Biochemist: The target is a phage protein from Absicoccus, possibly just one domain of it. Where is the site?

Structural biologist: On a mostly helical surface, with hydrophobic side chains bordered by charged ones. Every structure here is computed rather than measured, as is every verdict on binding.

Biochemist: The target sequence is: MNTMQLEINGKEYTFKASIAFMRDLNKKVKEKANDRDVDVGMIYSLAGVIDRDIEALIDVLYAMNINFTPRIKKETLESYIEDCEDIDGLFDEVTDFLSKANVSKAKMKQLMDAIKKNQKGTK

The starting binder, an antibody Fv, is: VH: QVQLKESGPDLVQPSQTLSLTCTVSGFELDYFNLHWVRQPPGKGLEWVGTLHFTNYVPYNSALKSRLSISRDTSKNQVFLKLSSLETEDTAMYYCTRSYFFFTEPYQDDYWGQGTSVTVSS VL: DIQMTQTTSSLSASLGDRVTFSCRASQDVRNRANWYQQKPDGTVKLLIFYSDNLYSGVPSRFSGSGSGTDYSLTIANLEQEDFATYFCQQYSLFSVTFGSGTKLEIK

Modelled complex:
């Protein structure tokens, strides 16, 4: 089973890049765009994690914990991230996990390939 | 070498539909966002819309009801269609490429030379 | 859509001067603000991205600053090629908005 765990405030929470995770991230963008046909919320949250966007990290972790017990409160996750001693390490761990998970690995590869192609033009 | 080139008619009449093409080379449309930006004579830059590499297409809300942006990946082309033309649609039209990531080191910036469109009877 | 306001339409300055351009967003744009230069021939180039990052190849006399709703571009030690029009821009998943531009003219 492809899950990851974090210990937060003495409790172990389980995270998975599930279909529920994908639907949750897509729902957020559909609501903001007021357009039910916008199915791109997950790929943009994945891009945000790669780009070290804190809000994207929160959204991704919160959505990955959906359907697991214990269910983390969003405020608890936010506080954990604010106080995290190694925030870059956390981004790396989540990025690595998403790169291996069936639901997200193809889109992670697409994003990483786009990075490589952009870097060919850098000075 | 990355290049973008706009093409289309230079003179169109009111009420007609403007059709512009941006032809790209040196990169794959599947990995970048492509924007249409216009500039009326003597005025500032105005964003028209964006074709995201994901095929999500946000539009300028003032133009949305008349606007369609699409692509043909097999021809390396992105299209702009603006219907019910008015004289106020007279502008230089640019296509531009951007990257989805906007922080160092991933930012890029490429513009076409632009194509001039006059809407006049 | 988010508005980007540049209230000053033109500035006059001399070679060697320091000038600052201002831009205000209608809401917090979370540092997703860029600055562009447009030369008189129409060529547009990115100068500053993500509020204060200098784009590759742009001279170090250019700098950006700001957060929230207020953003600035500063050019120190003006050179002849710097007399152009400057646009701020916000970007998001849902929209892109340019300011109306500020033209920098020789005094």
């Amino acid at each position: 089973m492809n899950t990851m765990q974090l210990e937060i405030n003495g409790k172990e929470y389980t995270f998975k890049a599930s279909i529920a995770f994908m639907r949750d991230l897509n729902k957020k963008v559909k609501e903001k765009a007021n357009d039910r046909d916008v199915d791109v919320g997950m790929i943009y949250s994945l891009a945000g994690v790669i780009d070290r966007d804190i809000e994207a990290l929160i959204d991704v972790l919160y959505a990955m914990n959906i359907n697991f017990t214990p269910r983390i409160k969003k405020e608890t996750l936010e506080s954990y991230i604010e106080d995290c001693e190694d925030i870059d390490g956390l981004f790396d761990e989540v990025t690595d996990f998403l790169s291996k998970a069936n639901v997200s690995k193809a889109k992670m590869k697409q994003l990483m390939d786009a990075i490589k192609k952009n870097q060919k033009g850098t000075k | 070498q990355v290049q973008l080139k706009e093409s289309g008619p230079d003179l169109v009449q009111p009420s007609q539909t403007l059709s512009l093409t941006c032809t790209v080379s040196g990169f794959e449309l599947d990995y970048f966002n492509l924007h249409w930006v216009r500039q009326p004579p003597g005025k500032g830059l105005e964003w028209v819309g964006t074709l995201h590499f994901t095929n999500y297409v946000p539009y300028n809300s003032a133009l949305k009801s008349r606007l369609s942006i699409s692509r043909d990946t097999s021809k390396n082309q992105v299209f702009l269609k603006l219907s019910s033309l008015e004289t106020e649609d007279t502008a230089m039209y640019y296509c531009t490429r951007s990257y989805f990531f906007f922080t160092e080191p991933y930012q890029d910036d490429y513009w076409g030379q632009g194509t001039s469109v006059t809407v006049s009877s | 859509d988010i508005q980007m306001t540049q209230t000053t339409s033109s500035l006059s300055a001399s070679l060697g001067d320091r000038v600052t351009f201002s831009c205000r967003a209608s809401q917090d744009v979370r540092n997703r603000a860029n600055w562009y230069q447009q030369k008189p021939d129409g060529t547009v180039k990115l100068l500053i991205f993500y509020s204060d990052n200098l784009y590759s190849g742009v001279p170090s006399r250019f700098s950006g600053s700001g957060s929230g709703t207020d953003y600035s571009l500063t050019i120190a030690n003006l050179e002849q090629e710097d007399f152009a029009t400057y646009f701020c821009q916000q970007y998001s998943l849902f929209s892109v908005t340019f300011g109306s531009g500020t033209k920098l003219e020789i005094k």

Numbering runs sequentially along each chain. H: and L: mark the binder's heavy and light chains, and unprefixed residues are the target's.

The first trial changes H:Phe101 to Leu and H:Thr103 to Ser in CDR-H3. The phenylalanine lies against Ala47, Ile50, Asp51, Leu111 and Ile115, and the threonine hydrogen-bonds to Asp51. Is the predicted effect on affinity positive, negative or null?

Structural biologist: Positive, and both substitutions are carried forward. H:Leu101 touches Ala47, Asp51 and Ile115, while H:Ser103 hydrogen-bonds to Asp51 through both side chain and backbone. Smaller residues may let the loop settle against Asp51, though neither can be credited alone.

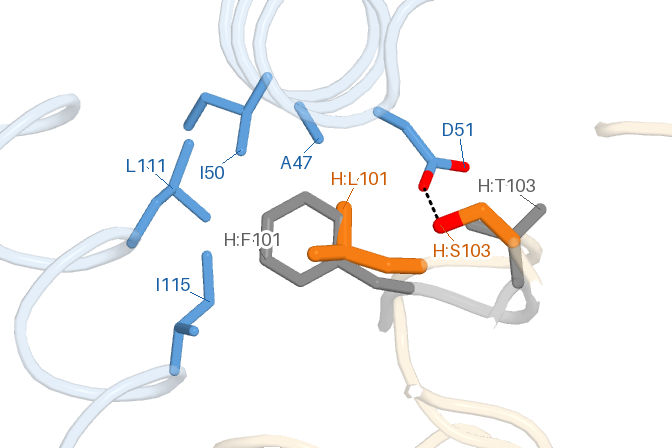
H:Phe101 to Leu and H:Thr103 to Ser near Ala47, Asp51 and Ile115, with old side chains gray, new ones orange and target residues blue. In every panel, a dashed line is a polar contact in that particular model; the text goes by what most predictions agree on, which may be fewer bonds.

Biochemist: Next, L:Arg30 to Tyr in CDR-L1, where the arginine now rests against Glu55. Gain, loss or wash?

Structural biologist: A large predicted loss. Tyrosine still reaches Glu55, but H:Phe53 leaves Leu111, and H:Tyr99 loses its hydrogen bond to the Ala114 backbone. This acidic edge probably prefers a positive charge.

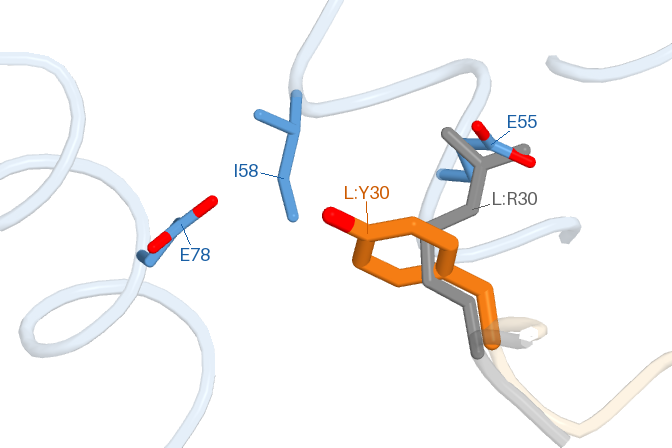
L:Arg30 to Tyr near Glu55, with the old binder laid onto the new pose.

Biochemist: H:Leu101 touches Ala47, Asp51 and Ile115. In the model, does H:Leu101 to Pro tighten or loosen the complex?

Structural biologist: It loosens the modelled complex greatly, leaving no reliable placement. Proline has less reach than leucine or phenylalanine and constrains the backbone, which may distort the loop.

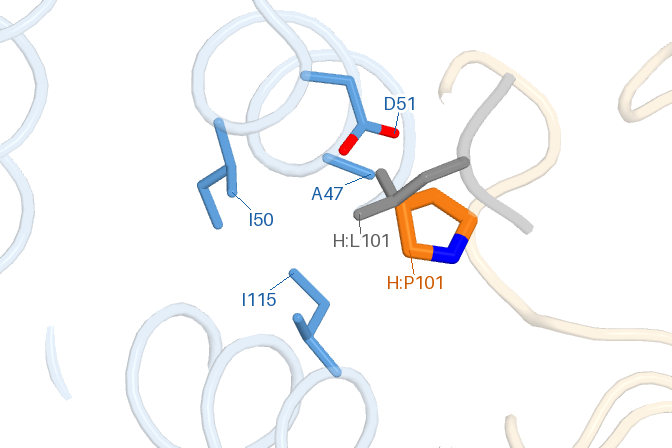
H:Leu101 to Pro near Ala47, Asp51 and Ile115.

Biochemist: What would you expect from H:Thr54 to Val with H:Phe102 to Pro? The CDR-H2 threonine touches Val40, Ile43 and Tyr44, hydrogen-bonding to the last, and the phenylalanine's backbone bonds to Asp51.

Structural biologist: Much weaker predicted binding. Valine keeps Val40 and Ile43 but loses Tyr44, proline only grazes Asp51, and the H:Tyr99 bond to Ala114 goes. Valine lacks a hydroxyl and proline a backbone NH, so either could be responsible.

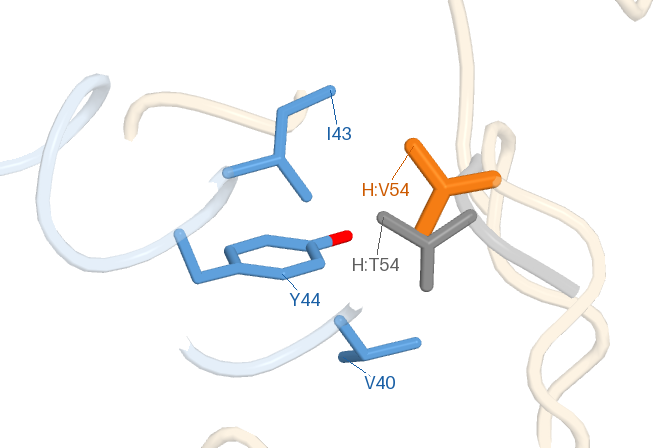
H:Thr54 to Val near Val40, Ile43 and Tyr44.

Biochemist: L:Arg32 forms a salt bridge with Asp53. If we change L:Arg32 to Glu, does the binder hold on any differently?

Structural biologist: Yes, it is predicted to lose much of its hold. Glutamate finds no lasting partner, H:Glu104 ends up near the like-charged Asp51, and the H:Tyr99 bond to Ala114 is lost. Acid facing acid is the likely trouble.

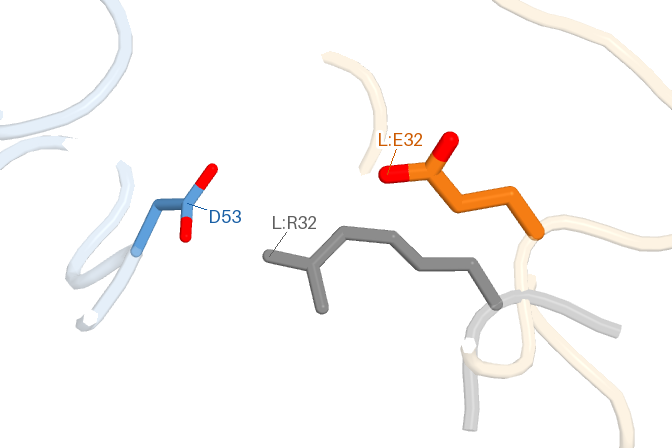
L:Arg32 to Glu near Asp53.

Biochemist: Now H:His52 to Tyr with H:Phe100 to Ser. The histidine lies against Tyr44 and hydrogen-bonds to it, while the phenylalanine covers Ala47, Leu111 and Ala114. Positive, negative or null?

Structural biologist: Strongly negative in the prediction, with no trustworthy arrangement to inspect. Tyrosine may crowd Tyr44, and serine would leave a hydrophobic patch uncovered, but this trial cannot separate the two.

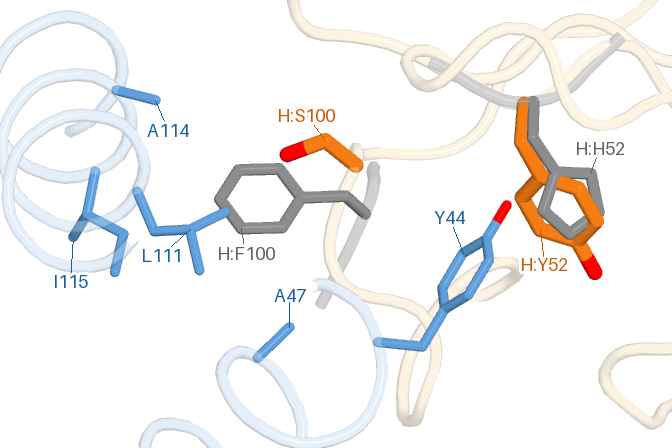
H:His52 to Tyr and H:Phe100 to Ser near Tyr44, Ala47 and Leu111, with the variant laid onto the earlier design's pose.

Biochemist: Take H:Phe100 to Lys alone, at that same patch of Ala47, Leu111 and Ala114. Gain, loss or wash?

Structural biologist: A large computed loss, and again the binding geometry is uncertain. Burying a charge there would be costly. Both lysine and serine fit the idea that this position needs hydrophobic bulk.

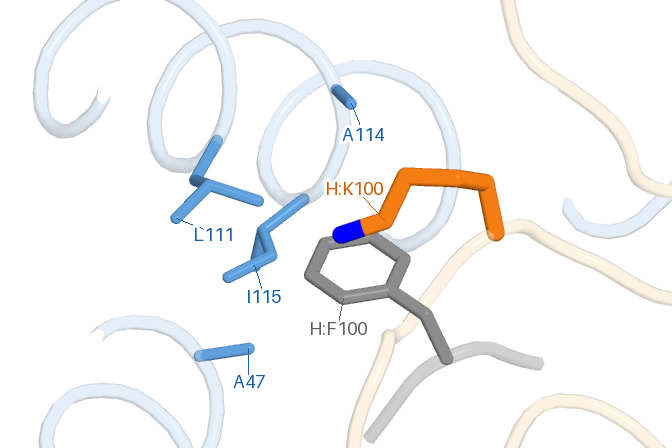
H:Phe100 to Lys near Ala47, Leu111, Ala114 and Ile115.

Biochemist: In CDR-H1, H:Tyr31 touches Ala114. Does H:Tyr31 to Arg tighten or loosen the modelled complex?

Structural biologist: Neither; the prediction is about the same, so tyrosine stays. Arginine touches Ala114, Lys117 and Asn118 and hydrogen-bonds to Asn118, while the H:Tyr99 bond to Ala114 disappears. The gains and the loss may cancel.

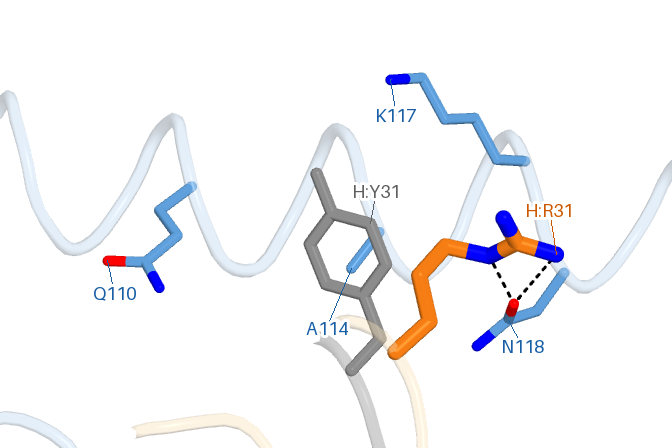
H:Tyr31 to Arg near Ala114, Lys117 and Asn118.

Biochemist: H:Tyr106, in CDR-H3, leans on Ile115. What should H:Tyr106 to Val do to binding, if anything?

Structural biologist: Probably weaken it, by the prediction. Valine leaves Ile115 and only brushes Asn118, and the H:Tyr99 bond to Ala114 is lost. It seems too short to stand in for the ring.

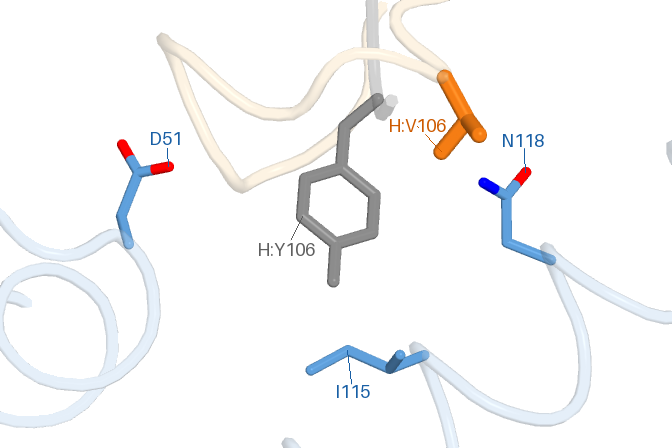
H:Tyr106 to Val near Ile115 and Asn118.

Biochemist: H:Asp108 has no consistent target contact, while L:Phe94 in CDR-L3 sits against Val29 and Lys32. With H:Asp108 to Ile and L:Phe94 to Leu, does the hold change?

Structural biologist: Yes, the predicted hold is far weaker, and the binder cannot be placed with confidence. Leucine may cover less of that helix, or the aspartate may support the shape of CDR-H3. The cause remains open.

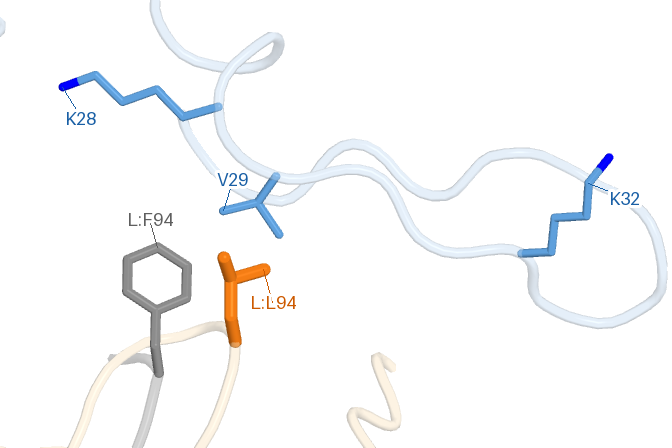
L:Phe94 to Leu near Val29 and Lys32.

Biochemist: Next, H:Tyr99 to Asp with L:Arg30 to Gly. The tyrosine bonds to the Ala114 backbone and touches Asn118, and the arginine meets Glu55. Positive, negative or null?

Structural biologist: Strongly negative, as computed. Neither new residue keeps a stable contact, although H:Phe102 picks up Tyr44. Lost reach and a lost positive charge could both contribute.

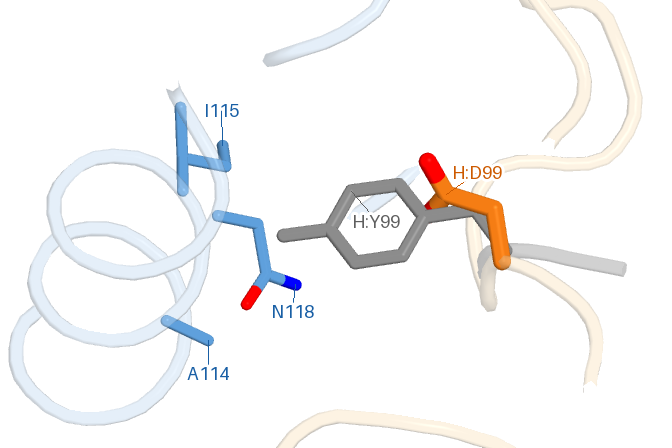
H:Tyr99 to Asp near Ala114, Ile115 and Asn118.

Biochemist: L:Ser56, in CDR-L2, makes no regular contact with the target. Is L:Ser56 to Arg a gain, loss or wash?

Structural biologist: A predicted gain, and it joins H:Leu101 and H:Ser103 in the best design so far. Arginine makes no regular contact either, and H:Phe53 comes off Leu111, so the contacts do not explain the result.

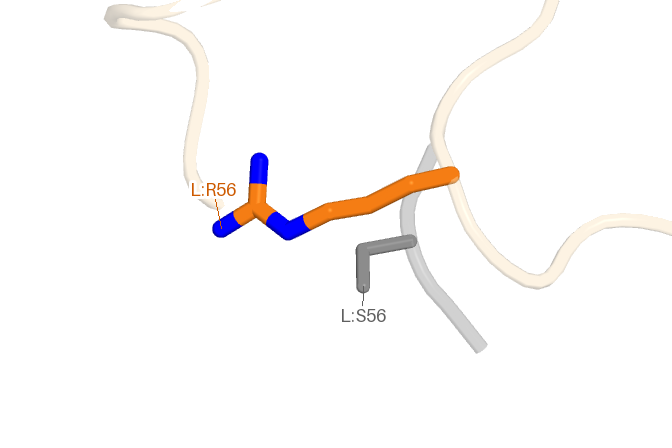
L:Ser56 to Arg, with no target residue close enough to be drawn.

Biochemist: Back to the ring against Ile115: does H:Tyr106 to Asp tighten or loosen the modelled complex?

Structural biologist: It loosens the modelled complex greatly. Aspartate loses touch with the target and the binder shifts, bringing H:Phe53 onto Leu111 and H:Tyr56 onto Val40. Like valine, it is probably too short, and its charge would suit Ile115 poorly.

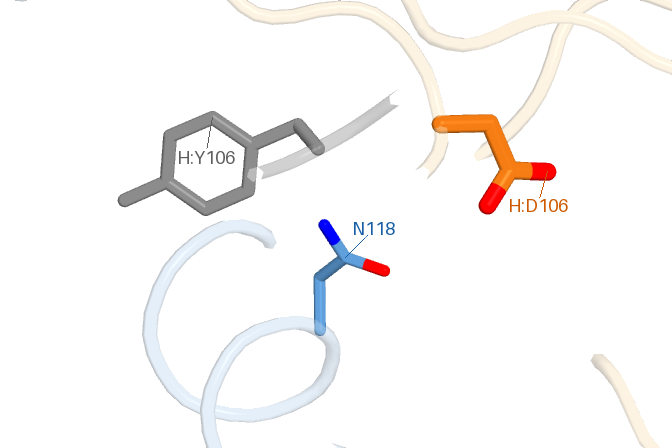
H:Tyr106 to Asp near Asn118, with the old binder laid onto the new pose.

Biochemist: What do you expect from H:Thr54 to Val and H:Phe102 to Pro with L:Arg56 present? Here the threonine touches Val40 and bonds to Tyr44, and the phenylalanine's backbone bonds to Asp51.

Structural biologist: Far weaker predicted binding again. Valine touches Val40 and Ile43, and proline hardly reaches Asp51. The binder moves, H:Tyr56 gaining Val40 and H:Phe100 losing Ile115. The two missing hydrogen bonds remain the likely cause, in unknown shares.

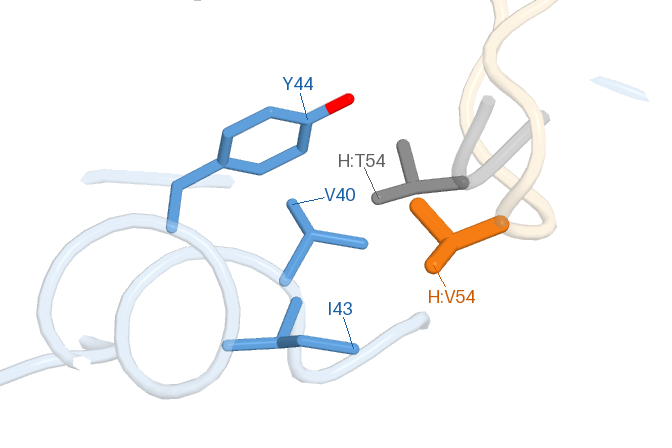
H:Thr54 to Val beside Val40, Ile43 and Tyr44.

Biochemist: Which design is best overall?

Structural biologist: The one combining H:Phe101 to Leu, H:Thr103 to Ser and L:Ser56 to Arg. It is predicted to bind far better than the start, with a confidently modelled interface. Its sequence is: VH: QVQLKESGPDLVQPSQTLSLTCTVSGFELDYFNLHWVRQPPGKGLEWVGTLHFTNYVPYNSALKSRLSISRDTSKNQVFLKLSSLETEDTAMYYCTRSYFLFSEPYQDDYWGQGTSVTVSS VL: DIQMTQTTSSLSASLGDRVTFSCRASQDVRNRANWYQQKPDGTVKLLIFYSDNLYRGVPSRFSGSGSGTDYSLTIANLEQEDFATYFCQQYSLFSVTFGSGTKLEIK

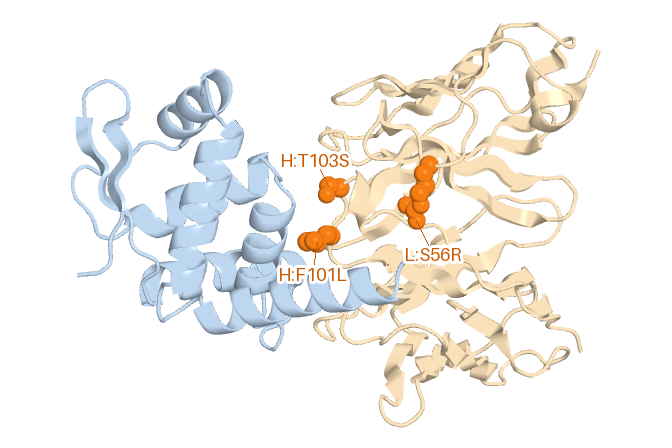
The whole final complex, with the target pale blue, the binder pale orange and side chains that differ from the start as orange spheres.

Biochemist: So what does this target want from a binder?

Structural biologist: The predictions favor hydrophobic cover for Ala47, Leu111, Ala114 and Ile115, supplied by H:Phe100, H:Leu101 and H:Tyr106. They also favor positive charge along the acidic edge, where L:Arg30 pairs with Glu55 and L:Arg32 with Asp53, and arginine at L:56 for reasons unknown.

On evidence from paired substitutions only, they favor hydrogen bonds from H:His52 and H:Thr54 to Tyr44, from H:Ser103 and the H:Phe102 backbone to Asp51, and from H:Tyr99 to Ala114, along with the ring of L:Phe94 against Val29 and Lys32. Position H:31 accepts tyrosine or arginine.

They disfavor proline at the tip of CDR-H3, short or charged side chains in place of H:Phe100 or H:Tyr106, and an acid facing Asp53.